# Minibinder design against a Catalimonadaceae DUF5034 domain-containing protein

Target sequence: MKDVLRVSLTLLLLLNVGCSGGDDCGSFKEQFVDIEGLTGANVALGGSYSNFVELGEGATVAYTEFGIRAMPETTYRSETAEVSGGFQAFACSPPAPQPSEEIADIAVFSSSPYAQASSSKVFAAGDTLNSIIKIYEPYSGRIVGLPDLFMDENLMASDYPFTLQLVSEPREAAEHQFTVHYRLTNGEFYQFTTDAITITP

Starting binder sequence: MSGREVYEQLMRIIKKHFFGQYPSKEAEIADIKEYLRNLQAVLDKLDADPNEGLAKIKKRWKKWMKYRQRLGQKLLKRLENQ

All structures and outcomes here came from computational prediction, and none was measured in an assay.

## The helix 1 and helix 3 faces

Against the target, the F18->L, W64->Y design was predicted to perform far worse than the running best, the starting binder. In helix 1, F18 had lain against target Y136, E137, P138, P161 and F162. Leucine kept both prolines and reached F52 and R69, but lost the rest. In helix 3, Y64 no longer touched target M156. Either smaller side chain may have covered its patch less well.

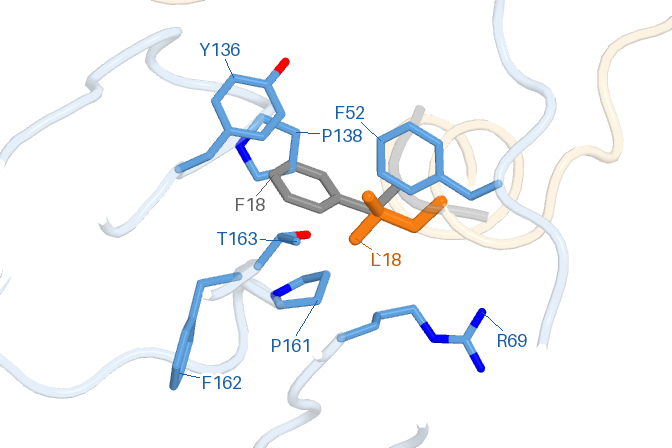
F18->L near target Y136, P138, P161 and F162, with the old side chain gray, the new one orange and target residues blue. Here and below, any dashes link polar atoms that lie close in one sampled model; some don't hold up in repeat predictions, and the text doesn't count them.

With E28->M, Y67->K and L71->Q installed, the design was expected to be an inferior binder. In helix 2, M28 could not keep the glutamate's hydrogen bond to target Y49. In helix 3, K67 traded packing on target Y139 for a salt bridge with E153, and Q71 lost the leucine's contacts with target P138 and Y160. Polar side chains probably suited this ring-rich surface poorly.

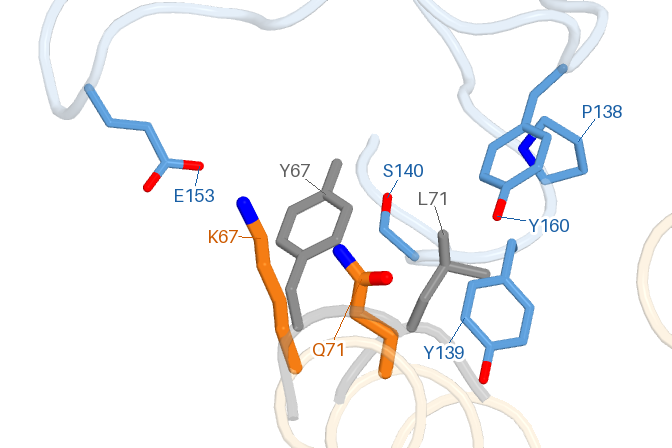
L71->Q and Y67->K near target P138, Y139, E153 and Y160.

For Y7->M with N51->H, predicted affinity fell far below the running best. Y7, in helix 1, had rested on target Y76, A96 and P97 and hydrogen-bonded to D159, while loop residue N51 had bonded to the backbone of target G86. The variant could not be placed reliably, leaving the cause unresolved.

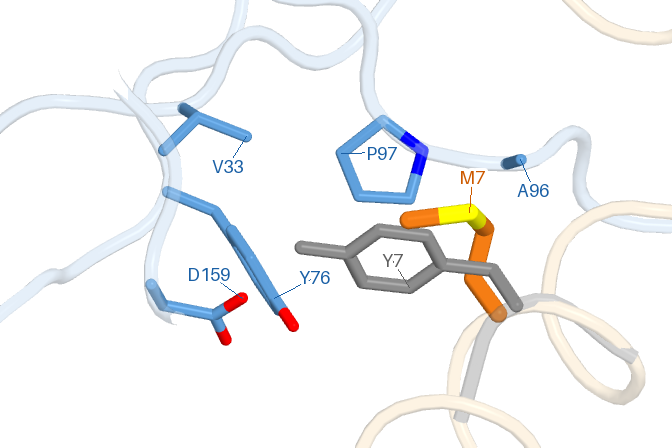
Y7->M overlaid on the earlier pose, near target Y76, A96, P97 and D159.

Our model suggested that K15->E, I57->V and L79->F together hindered recognition of the target. In helix 3, V57 still touched target F28 and added E30, and F79 stayed on target Y49. In helix 1, E15 lost the lysine's contact with target M71, and its charge may have been unwelcome near target D159.

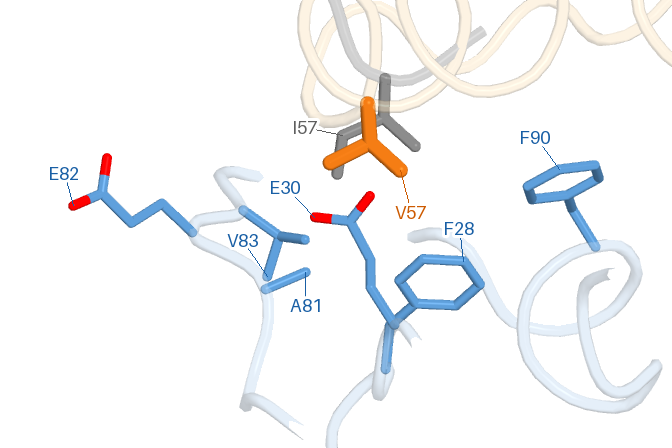
I57->V near target F28, E30, V83 and F90.

## Contacts around target Y49, Y136 and P138

The G20->T, E28->W, L71->I form was predicted to perform far worse than the running best. Loop residue G20 had only grazed target S50 and F52. Tryptophan replaced the carboxylate bonded to target Y49, and isoleucine moved the branch of a side chain nestled against target P138, Y139 and Y160. No dependable binding arrangement emerged to show which mattered.

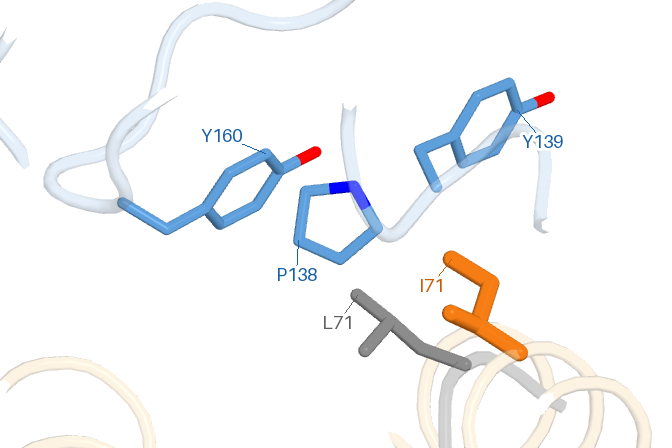
L71->I overlaid on the earlier pose, near target P138, Y139 and Y160.

With Y7->L, I14->V and R78->L installed, the design was expected to be a much poorer binder. Position 7 again lost its ring. I14, in helix 1, had touched target P138, Y160 and P161, and R78, in helix 3, had lain on target Y136. Shorter side chains may have fallen short of these partners, though the modelled placement was too uncertain to tell.

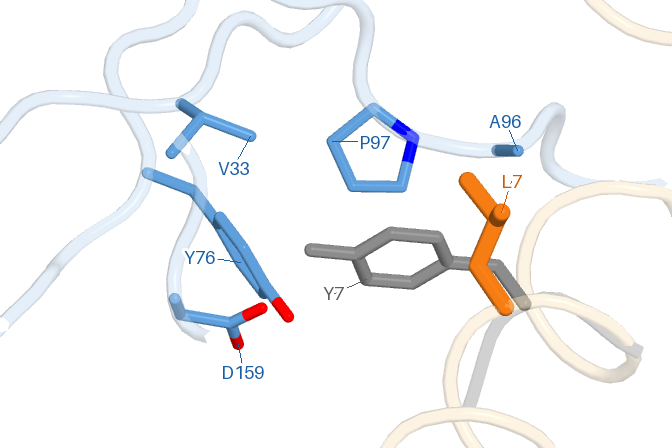
Y7->L overlaid on the earlier pose, near target Y76, A96, P97 and D159.

For F18->I with F19->L, predicted affinity decreased. I18 touched only target R69 and P161, and its neighbor L19 merely brushed R69, where the phenylalanine had packed. Position 18 had again lost target Y136 and F162, suggesting that a ring spanned this patch better than an aliphatic group.

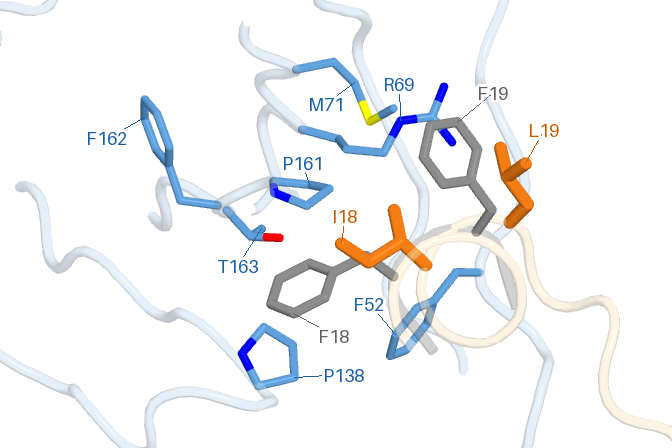
F18->I and F19->L near target R69, P138, P161 and F162.

Our model suggested that E28->D with L79->E severely hindered recognition. Both original residues had touched target Y49, but the variant had no trustworthy pose. Aspartate may have been too short for the hydrogen bond, or a charge at position 79 may have sat badly against the ring.

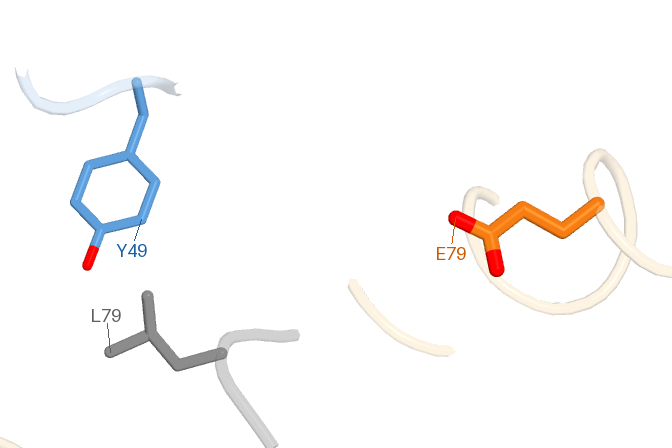
L79->E overlaid on the earlier pose, near target Y49.

The F18->N, Y67->L form was predicted to perform far worse than the running best, and its position on the target was uncertain. A small amide had replaced the ring against target P138 and P161, and leucine the ring against target Y139. Lost aromatic packing was a plausible cause.

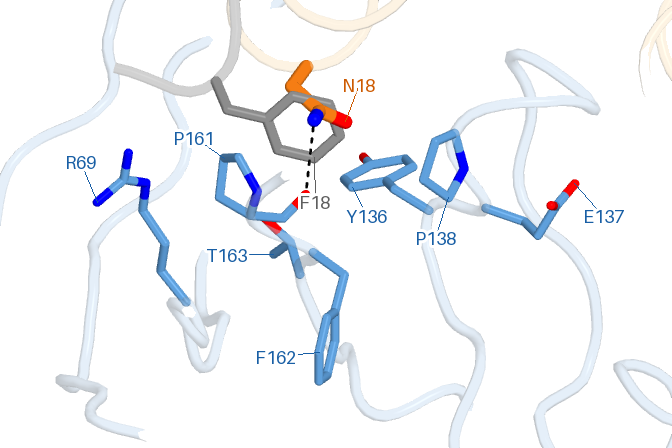
F18->N near target Y136, P138, P161 and F162.

## The target's proline-rich loop and the binder's helix 2

With R4->Q and R68->Y installed, the design was expected to be a superior binder, and it became the running best. In helix 1, Q4 kept the backbone hydrogen bond and packing with target P94 but gave up the arginine's contacts with Q31, Y76 and P97. In helix 3, Y68 preserved the hydrogen bond to the target P97 backbone and added packing on A96 and P99. Aromatic rings sit well against prolines, which may explain the gain, although neither change was tried alone.

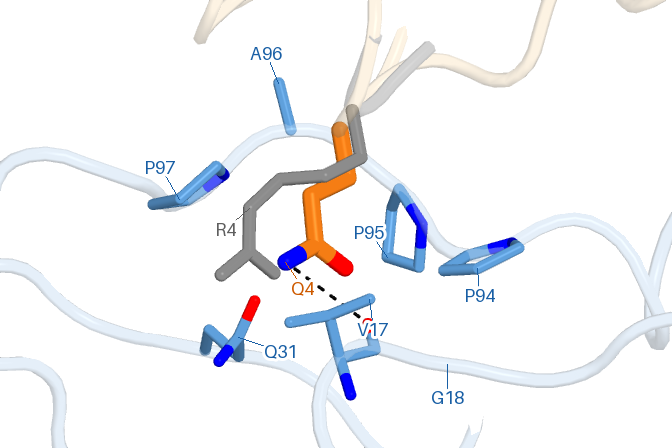
R4->Q near target Q31 and P94 to P97.

For E28->I, R60->N and W61->D, predicted affinity decreased relative to the new running best. I28 lost hold of target Y49. In helix 3, N60 gave up the salt bridge to target E30, and D61 lost the tryptophan's hydrogen bond to E30 and its packing on F28 and F90. These short replacements hardly reached the target.

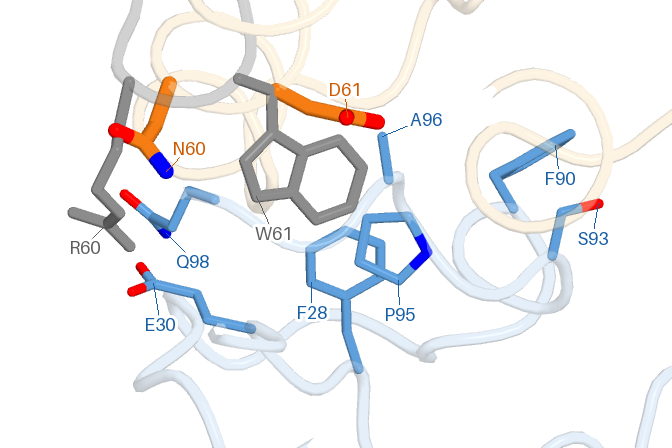
W61->D and R60->N near target F28, E30, F90 and P95.

Our model suggested that Q21->E, I32->L and L39->S enhanced recognition, and all three were carried forward. Neither loop position 21 nor helix 2 positions 32 and 39 held a lasting target contact, before or after. Elsewhere, binder M11 regained target Y160 and binder K45 replaced K58 on target F90, but the contacts did not clearly explain the gain.

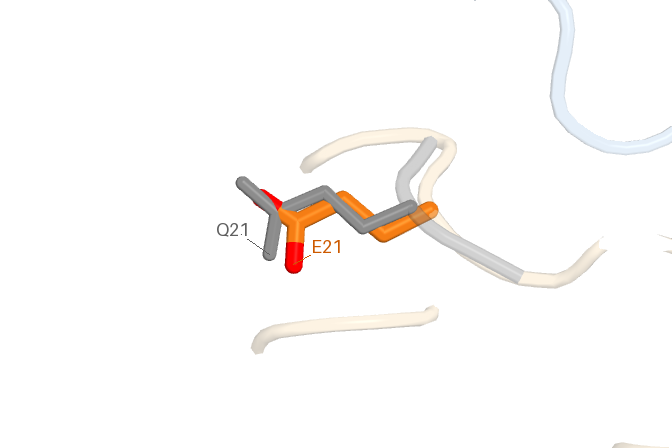
Q21->E, with no target residue near enough to draw.

The Y7->F, K25->R, G53->P form was predicted to perform worse than the running best. F7 kept the tyrosine's packing on target Y76, A96 and P97, and R25, in helix 2, stayed on target Y49. Loop residue P53 lost a faint contact with target S84. Binder E28 also let go of Y49, a possible contributor alongside the missing hydroxyl and stiffer loop.

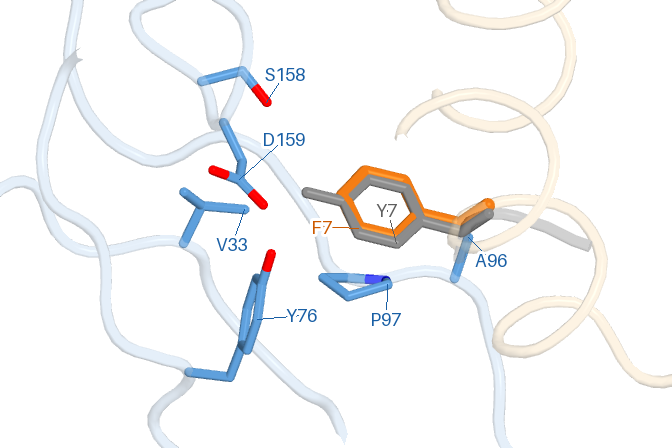
Y7->F near target Y76, A96, P97 and D159.

## Helix 3 and the edges of the interface

With G53->A and R70->K installed, the design was expected to be an equivalent binder and was not kept. A53 only skimmed target S84 and G85. In helix 3, K70 packed on target Y139, to which the arginine had hydrogen-bonded, so that bond appeared dispensable.

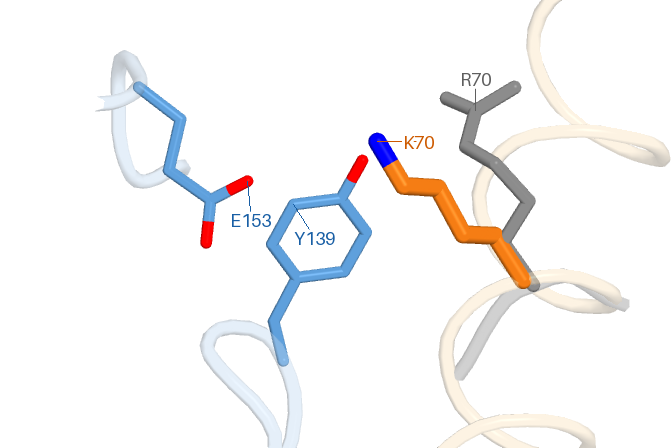
R70->K near target Y139 and E153.

For V6->A with M65->Q, predicted affinity increased, making this the running best. Position 6, in helix 1, stayed clear of the target, and position 65, in helix 3, still only grazed target A96. The effect was presumably indirect: binder Q4 gained a hydrogen bond to target Q31, and binder K58 returned to target F90 in place of K45.

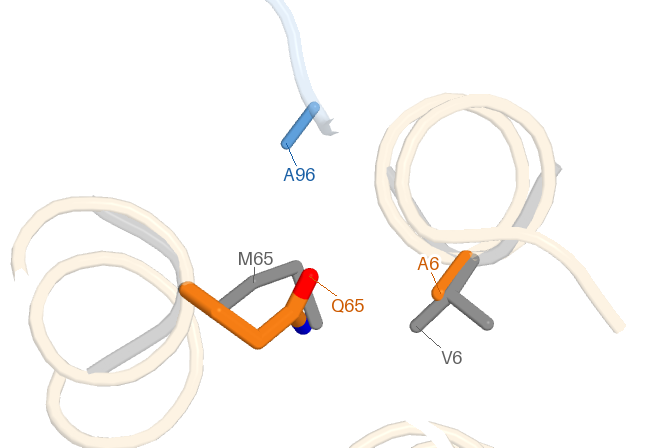
M65->Q and V6->A, with target A96.

Our model suggested that Y67->F with R70->K left recognition about the same, so the running best stood. F67 lost the hydrogen bond to target Y160 but kept its packing on P99, Y139 and M156. Neither residue at position 70 steadily touched the target. At position 67, the ring seemed to matter more than the hydroxyl.

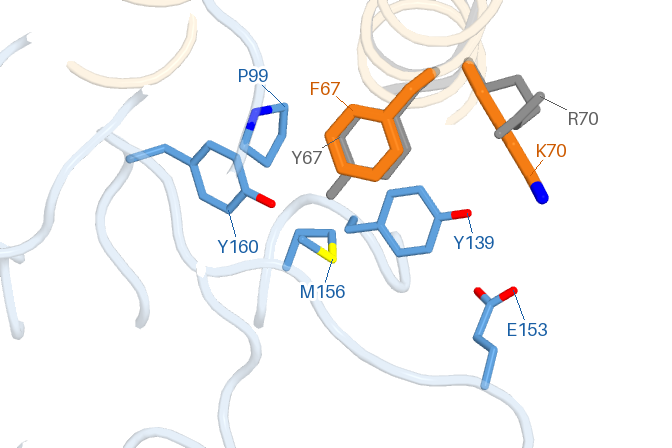
Y67->F and R70->K near target P99, Y139, M156 and Y160.

## The whole interface

The best design carried R4->Q, V6->A, Q21->E, I32->L, L39->S, M65->Q and R68->Y. It was predicted to bind far better than the start, with a confidently modelled interface.

Final binder sequence: MSGQEAYEQLMRIIKKHFFGEYPSKEAEIADLKEYLRNSQAVLDKLDADPNEGLAKIKKRWKKWQKYYQRLGQKLLKRLENQ

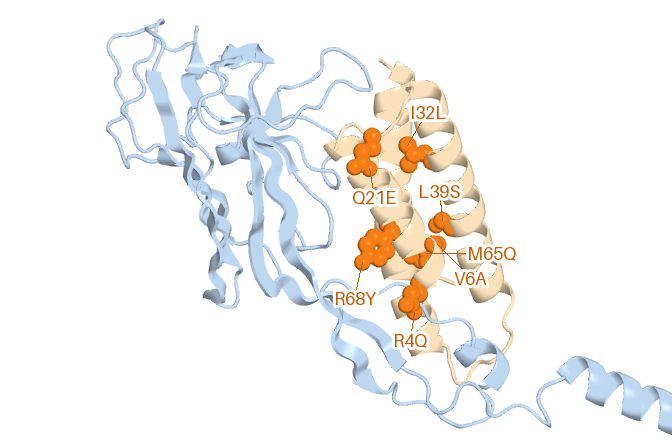
The final complex, with the target pale blue, the binder pale orange and changed side chains as orange spheres.

The predictions favored aromatic side chains against the target's prolines and rings: binder Y7, W61, W64 and Y68 along target P95 to P99, binder F18 on target Y136, P138, P161 and F162, and tyrosine or phenylalanine at position 67 on target Y139. They also favored keeping nonpolar I14 and L71 against target P138 and Y160, and L79 against Y49. Polar anchors came from binder G3 and Q4 bonding to the target P94 backbone, binder E28 to target Y49, and binder R60 and W61 to target E30.

The predictions disfavored designs that removed the rings at positions 7, 18, 61 or 67, replaced E28 or L71, or put acids at 15, 61 or 79. Because changes always came in groups, the evidence for any single position remained an inference.